# A minibinder on the strand edge and helices of a PqqD family protein

The surface this binder covers consists of an exposed β-strand edge, the loops beside it and neighbouring helices. It belongs to a PqqD family protein from Eubacterium. The binder, 63 residues long, pairs its first strand with that edge and rests other parts of its sheet against the surrounding surface. Every structure and binding effect described here is computed, and nothing has been measured.

Target sequence: MKEKKNYIDNIPRINDMKWEVLEDGIVEITVENTGFYNKVAQRLFKKPRYSFIKLDEYGSFVWQQIDGKKSIYEIGKELGNKHKGASDQLYERLSKYFGILERNKYIVFEK

Starting binder sequence: QPKKRSPGALPKRQTTHMNEKELDPNGPIGRYSVVVEFDDGSIEYYYQYYDEDLDQYVGVEPQ

A model of the two together, with the target as the first chain:
């Protein structure tokens, strides 16, 4: 079967990880580093036990809409309504953002 | 003004600012600011890039 679902139809769920909303509305994700990544930096640059990932204003809003029930498309509609309409570019950038979150294992997709 | 890192200093805390403008059509794509605090109290600023073809972060370079 060569079924190609539209990426924005995926339903994201936040992985089992610690995160909080800071006082300025910015989301900070806590990542426990259990190993060292990137060959170039590994010899010269050992990661601390914990790394903190701060999302930007838009990324923080999107992150907080992730509930394991809404698709990326539905989250984009909410973002567009809040910011006076989604542009064609909004969903392209949203897909890239979710792709980065998925590749870093901050989220997984249902089903 | 941040002090220069001693050659033997080890990282104590790392904060990555994940793309401040991912949803801004004119913002940078896949470039992240990284702040590293070292155990000697120094602070260094880096960029980290995500390479979609390699599916990994590549490059850690000073700002």
């Amino acid at each position: 079967m060569k079924e190609k679902k539209n990426y924005i139809d995926n339903i994201p769920r936040i992985n089992d990880m610690k995160w909080e909303v800071l006082e300025d509305g910015i989301v900070e994700i806590t990542v426990e580093n259990t190993g060292f990544y990137n060959k170039v930096a590994q010899r010269l640059f050992k990661k601390p036990r914990y790394s903190f990932i701060k999302l930007d204003e838009y990324g923080s809003f999107v992150w907080q809409q992730i509930d394991g029930k809404k698709s990326i498309y539905e989250i984009g509609k909410e973002l567009g309504n809040k910011h006076k309409g989604a542009s064609d570019q909004l969903y392209e950038r949203l897909s890239k953002y979710f792709g980065i979150l998925e590749r870093n294992k901050y989220i997984v997709f249902e089903k | 003004q941040p002090k220069k890192r001693s050659p033997g200093a080890l990282p104590k805390r790392q904060t990555t600012h994940m793309n401040e403008k991912e949803l801004d059509p004119n913002g940078p794509i896949g470039r992240y600011s990284v702040v590293v605090e070292f155990d000697d109290g120094s602070i260094e600023y880096y960029y980290q890039y995500y390479d979609e073809d390699l599916d990994q972060y590549v490059g850690v370079e000073p700002q």

Each step makes an edit to the running best, initially the starting binder, and is judged against it. Edited positions always belong to the binder.

## The strand pair and its surroundings

Step 1 changes Q to I at position 14, and computed binding goes down. Binder Q14 lies in the first strand, where it forms a backbone hydrogen bond with target F52 and rests against target P48. The variant cannot be placed reliably on the target, so there are no trustworthy new contacts to explain the result. The starting binder remains the running best.

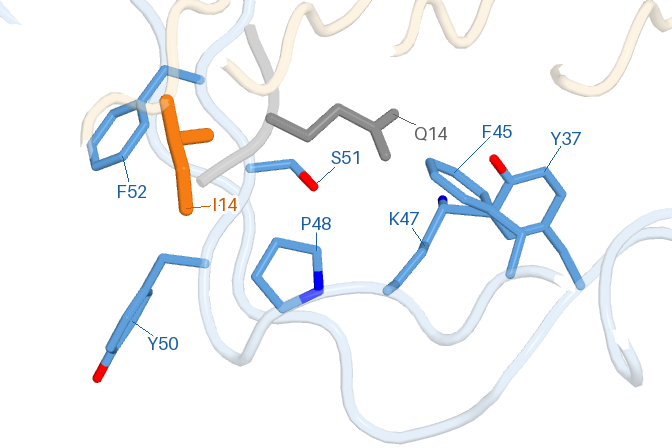
Q to I at position 14, with the variant laid onto the earlier pose, shows the old side chain in gray, the new one in orange and target residues, including P48, S51 and F52, in blue. Throughout, dashed lines are the polar contacts of just the one model drawn; the description keeps to bonds found in a majority of the models.

In step 2, Q to H at position 14 gives a poorer predicted binder. Histidine keeps some polarity but puts a rigid ring where a flexible amide lay beside target P48. Again the binding arrangement is uncertain, so the loss cannot be traced to a particular clash.

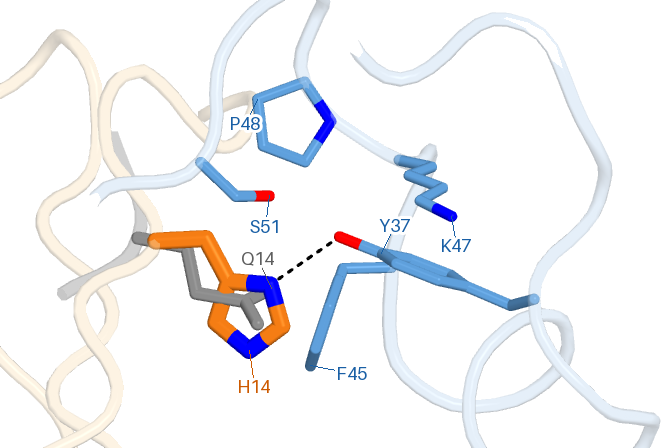
Q to H at position 14 is shown with target F45, P48 and S51.

Step 3, V to F at position 36, is predicted to be damaging. Binder V36, on the second strand, touches target F45. Two phenylalanines can pack well together, but this variant has no dependable placement. The site may lack room for a side chain larger than valine.

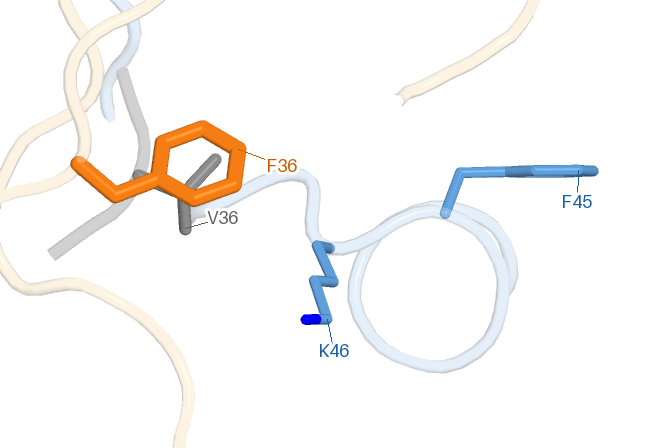
V to F at position 36 appears beside target F45 and K46.

With E to Y at position 22, step 4 leaves predicted affinity about the same. The glutamate sits in a binder loop and has no lasting contact with the target. The tyrosine reaches target R93, K96 and I100 on a helix, and the binder shifts. An aromatic ring suits the hydrocarbon parts of these side chains, but the shift may offset that benefit. The edit is not kept.

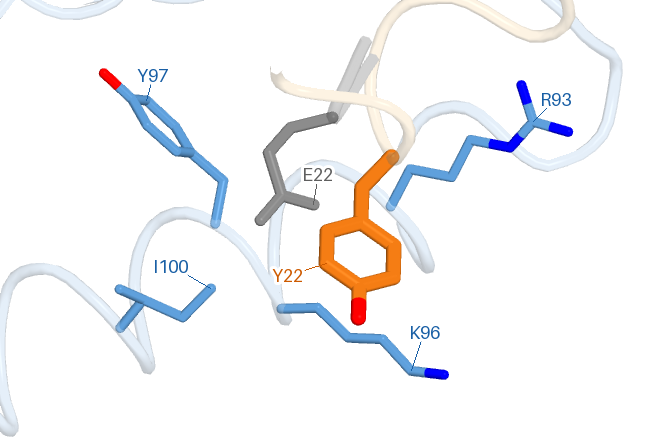
E to Y at position 22 is drawn with target R93, K96, Y97 and I100.

Step 5 makes the edit M to Q at position 18, and the modelled interface deteriorates. Binder M18 ends the first strand, bonding through its backbone to target K54 while its side chain lies against target I53, L55 and I100. No reliable complex emerges with glutamine. Although similar in length to methionine, it ends in a polar amide, which probably suits this hydrophobic patch poorly.

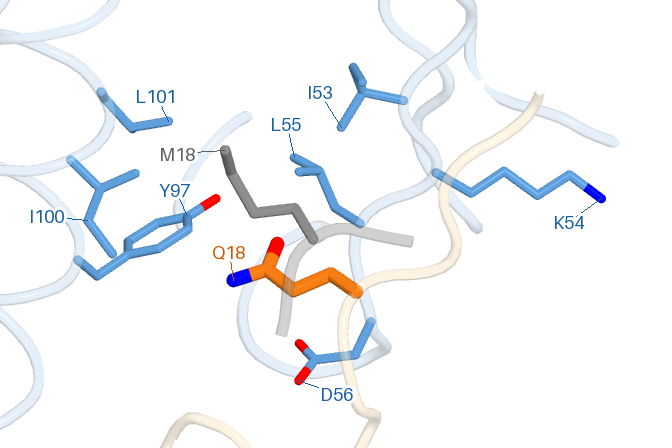
M to Q at position 18 is shown among target I53, L55, Y97 and I100.

Step 6, K to R at position 21, is predicted to be tolerated, with no clear gain. The loop lysine only grazes target D56 and R93, and the arginine only grazes target D56. Elsewhere, binder M18 meets target Y97 and binder P25 meets target R93. Keeping the same charge at a loosely engaged position appears to matter little, and the running best is unchanged.

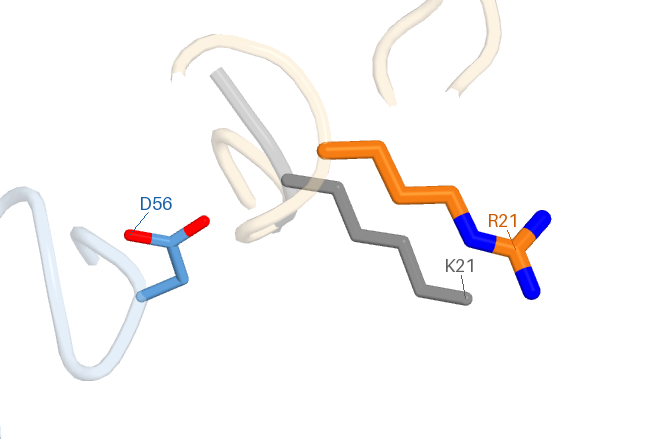
K to R at position 21 appears next to target D56.

In step 7 the edit is M to I at position 18, and predicted affinity increases greatly. Isoleucine keeps the packing against target I53 and L55 and the backbone bond to target K54. It gives up target I100 but adds a backbone bond to target D56. The binder also shifts: its Q14 hydrogen-bonds to target N38 and its E44 forms a salt bridge with target R43, although binder R5 brings a like charge near that same arginine.

Isoleucine branches at its β-carbon, a shape that favors strand geometry. It plausibly helps extend the strand pairing while keeping the patch hydrophobic, though the new contacts elsewhere may contribute too. This variant becomes the running best.

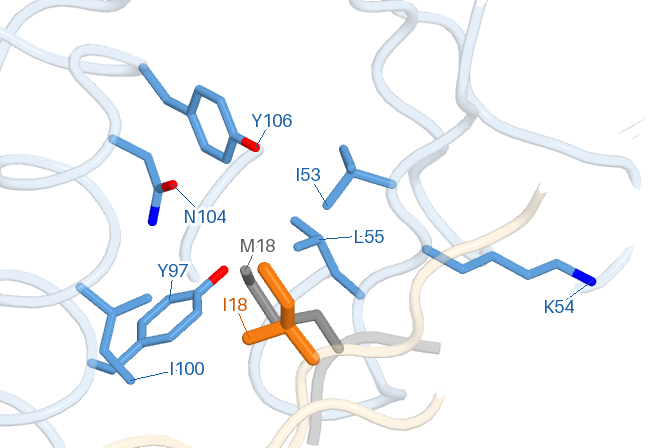
M to I at position 18 is drawn with target I53, K54, L55 and Y97.

## The first strand and the loop that follows it

Step 8 changes E to F at position 20, and the modelled interface improves. In the running best, this loop glutamate has a salt bridge with target R93 and a backbone hydrogen bond to target D56. Phenylalanine retains the backbone bond and settles among target Y58, L79, R93, L94 and Y97. Binder I18 also gains contact with target Y97, the backbone of binder G27 bonds to target K96, and binder R5 no longer sits close to target R43.

Burying a ring in this largely hydrophobic pocket probably repays the lost salt bridge, since charged groups must compete with water to pair. The edit is carried forward alongside binder I18.

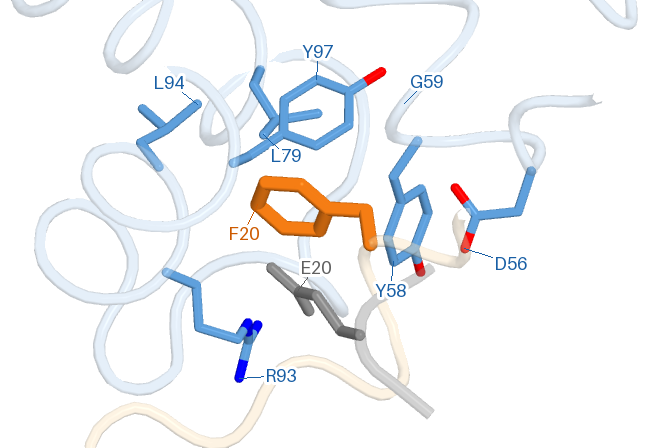
E to F at position 20 is shown among target Y58, L79, R93, L94 and Y97.

After T to I at position 15 in step 9, computed binding goes down sharply. The threonine, midway along the first strand, lies against target K54, whereas the isoleucine contacts target I53 in a shifted complex. Binder Q14, F20 and V34 gain target S51, G59 and K96, respectively, but binder P11 loses target K46 and P48, and binder R5 loses target F45. Neighbouring side chains in a strand point to opposite faces, so the change of partner suggests a disturbed strand pairing.

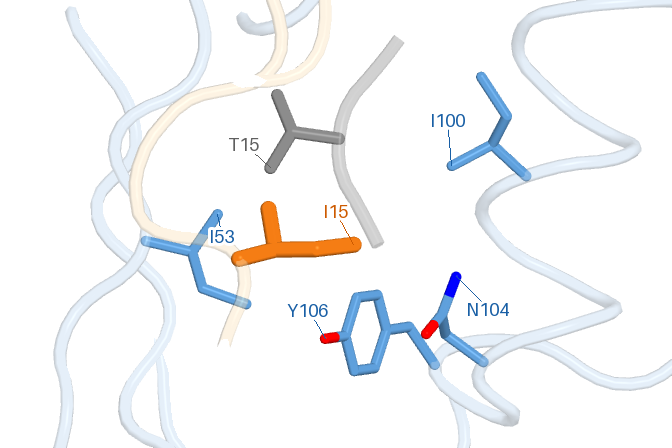
T to I at position 15 is shown with the old binder laid onto the new pose, near target I53, I100, N104 and Y106.

Step 10, P to W at position 28, yields a poorer predicted binder. The loop proline only brushes target K96. Tryptophan makes a backbone hydrogen bond to that residue, but its large ring finds no steady packing partner, and binder V36 loses target F45. Proline restricts backbone motion, so removing it may loosen the loop.

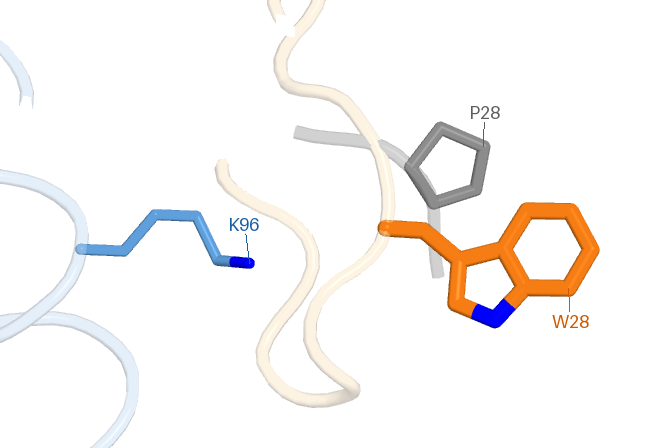
P to W at position 28 appears beside target K96.

Step 11 brings T to Q at position 16, and predicted affinity decreases. Both residues pair through the backbone with target F52 and K54 and touch target I53, so the local contacts do not explain the drop. Farther away, binder R5 again approaches the like-charged target R43, and binder Y46 loses target N38. One possibility is that β-branched threonine holds the strand in shape better.

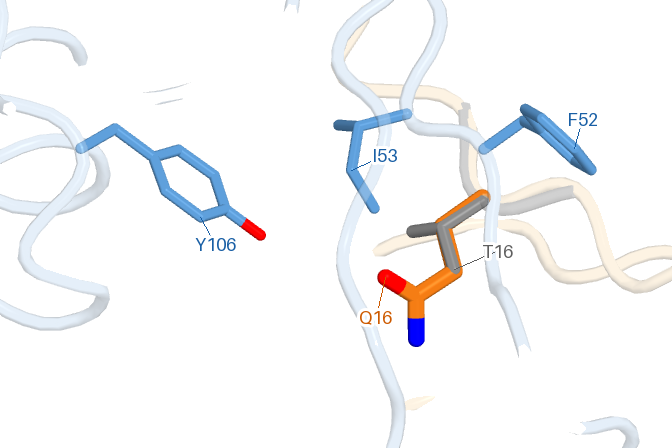
T to Q at position 16 is drawn with target F52, I53 and Y106.

In step 12, K to I at position 12 is predicted to be strongly damaging. The lysine, at the start of the first strand, skims target P48, and the isoleucine makes only glancing contact with target P48, R49 and Y50. The clearer changes are nearby: binder R13 loses its salt bridge with target E28, binder P11 loses target K47, and binder R5 loses target F45. A residue with little contact of its own may still help position its neighbours.

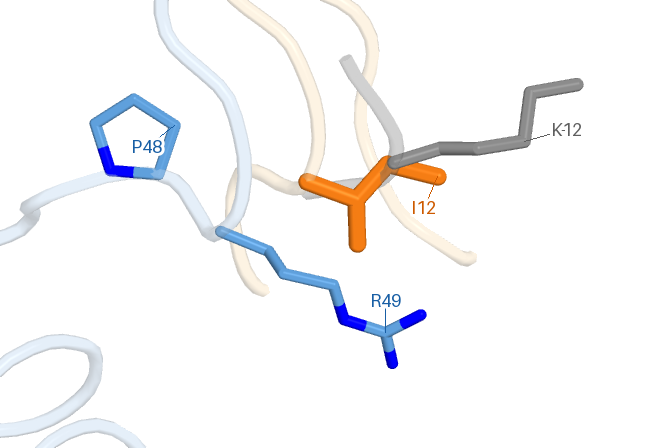
K to I at position 12 is shown near target P48 and R49.

## The binder's second strand

Step 13 changes I to V at position 29, and computed binding holds roughly steady. The isoleucine makes marginal contact with target K96 and I100, and the shorter valine has no persistent partner. Apparently little depends on the missing carbon. The running best still carries only the edits at positions 18 and 20.

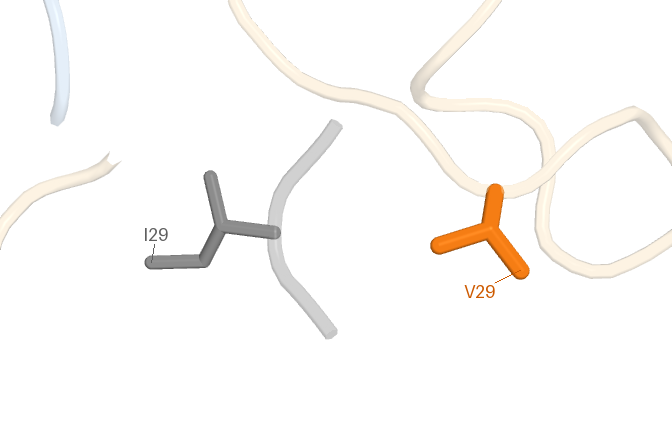
I to V at position 29 is shown with the old binder laid onto the new pose and no target residue close enough to draw.

With F to Y at position 38 in step 14, the modelled interface deteriorates. Phenylalanine rests on target F45, while tyrosine keeps no regular contact. Binder R5 also loses target F45, binder Q14 loses its hydrogen bond to target N38, and binder L23 parts from target K96. Tyrosine adds only a hydroxyl, but that group is costly to bury without a partner, which may be the difficulty here.

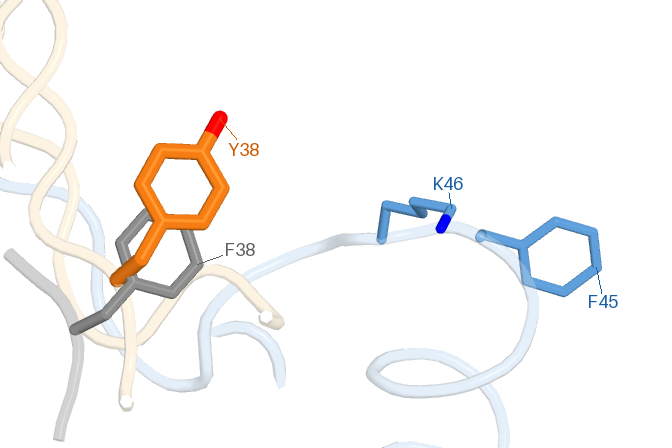
F to Y at position 38 appears with target F45 and K46.

Step 15 makes the edit V to I at position 36, and predicted affinity decreases. Despite being larger, isoleucine fails to keep valine's contact with target F45. Binder R5 and Y46 lose that same target residue, and binder L23 loses target K96. Together with the phenylalanine of step 3, this suggests that extra bulk at position 36 disturbs the surrounding packing.

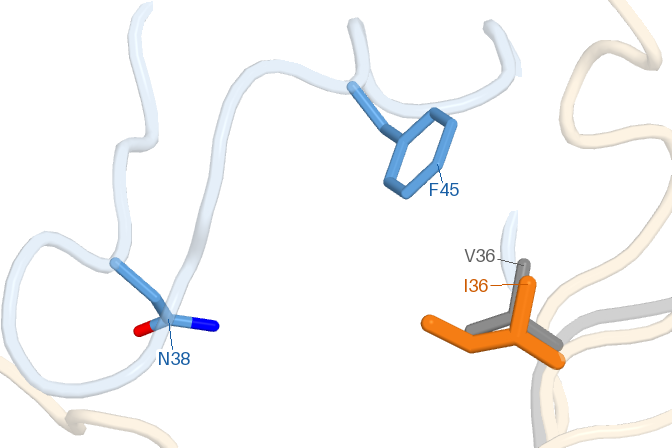
V to I at position 36 is drawn beside target N38 and F45.

## The helices flanking the strand pair

Step 16 changes Q to I at position 14, now in a binder carrying I18 and F20, and computed binding goes up. The glutamine's hydrogen bond to target N38 disappears. Isoleucine keeps the backbone bond to target F52 and the contact with target P48, and adds packing against target A41 and S51. Binder P11, T15 and V34 gain target L44, F52 and V40, respectively, while binder R5, P11 and L23 lose target F45, K47 and K96.

This is the same edit that lowers computed binding in step 1. A reasonable inference is that the edits at positions 18 and 20 seat the binder so that isoleucine can use the nonpolar surface here. An edit's value therefore has to be read against the sequence that receives it. Binder I14 joins the running best.

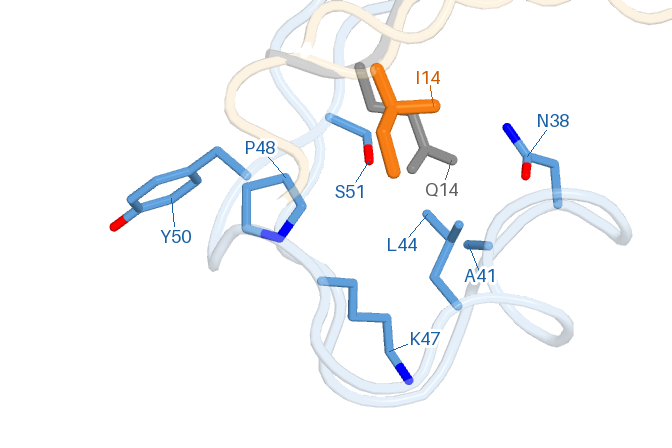
Q to I at position 14 is shown among target N38, A41, P48 and S51.

In step 17, L to F at position 23 makes a poorer predicted binder. The loop leucine touches target Y97, and phenylalanine spreads across target K96, Y97 and I100. Target R103 also gains a hydrogen bond from binder Y50, plus packing and a salt bridge from binder D55. These additions do not account for the decline, a reminder that a busier interface need not be a more favorable one.

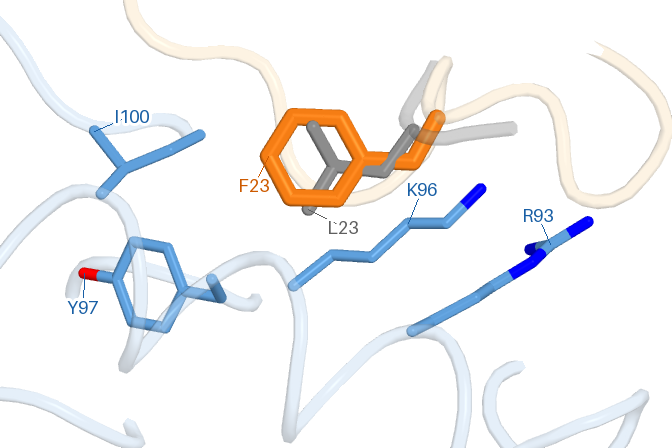
L to F at position 23 appears against target K96, Y97 and I100.

Step 18, I to V at position 18, is predicted to be tolerated, leaving the outcome about level. Valine preserves the backbone bonds to target K54 and D56 and the packing with target I53 and Y97, but no longer reaches target L55. Binder Y50 gains a hydrogen bond to target R103. Considered with methionine and glutamine, this suggests that a hydrophobic, β-branched side chain matters more here than exact size. The running best keeps isoleucine.

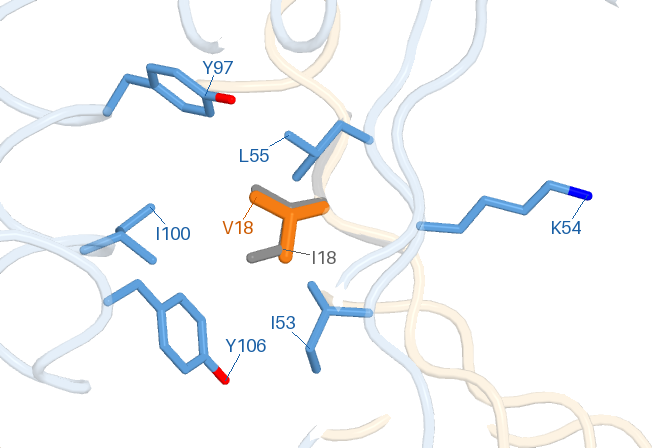
I to V at position 18 is drawn with target I53, K54, L55 and Y97.

Step 19, G to V at position 30, is predicted to be advantageous. The glycine, in the second strand, has no stable contact, whereas valine reaches target I100. Binder I18 now touches target I100 too, and binder E52 forms a salt bridge with target K96. Valine probably fills a gap beside the helix, and it may also steady the strand by replacing a flexible glycine. The edit is kept.

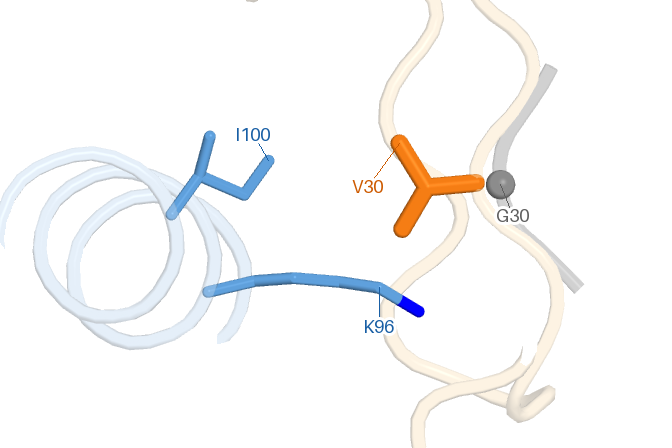
G to V at position 30 is shown next to target K96 and I100.

## The interface as a whole

The best design overall combines Q to I at position 14, M to I at position 18, E to F at position 20 and G to V at position 30. It is a far better predicted binder than the start, and its interface is modelled with confidence.

Final binder sequence: QPKKRSPGALPKRITTHINFKELDPNGPIVRYSVVVEFDDGSIEYYYQYYDEDLDQYVGVEPQ

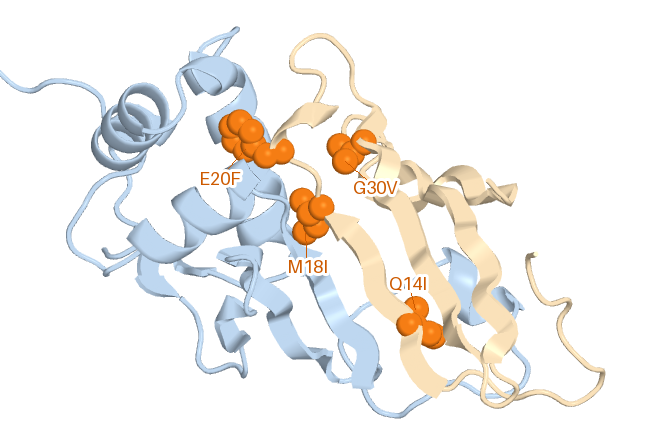
The whole final complex is shown with the target in pale blue, the binder in pale orange and the side chains that differ from the start as orange spheres.

For this target, the predictions favor a binder strand whose positions 14, 16 and 18 pair through the backbone with target F52, K54 and D56. Position 18 does best with a β-branched hydrophobic residue, isoleucine or valine, against target I53 and Y97. Beyond it, phenylalanine at position 20 suits the pocket lined by target Y58, L79, L94 and Y97, and valine at position 30 covers target I100. Isoleucine at position 14 is favored beside target P48, but that benefit appears only in the design already carrying I18 and F20. Around this core, binder R13, K21 and E52 form salt bridges with target E28, E57 and the K96 and R103 pair, respectively, though no step isolates their worth.

The predictions argue against a polar amide at binder position 18, added bulk at positions 23 and 36, and a hydroxyl on the ring at position 38. They also prefer binder K12, T15, T16 and P28 to the replacements tried, with especially large penalties for isoleucine at positions 12 and 15. Hydrophobic side chains are favored where they fit a nonpolar patch on the target and leave the strand pairing and its neighbours in place.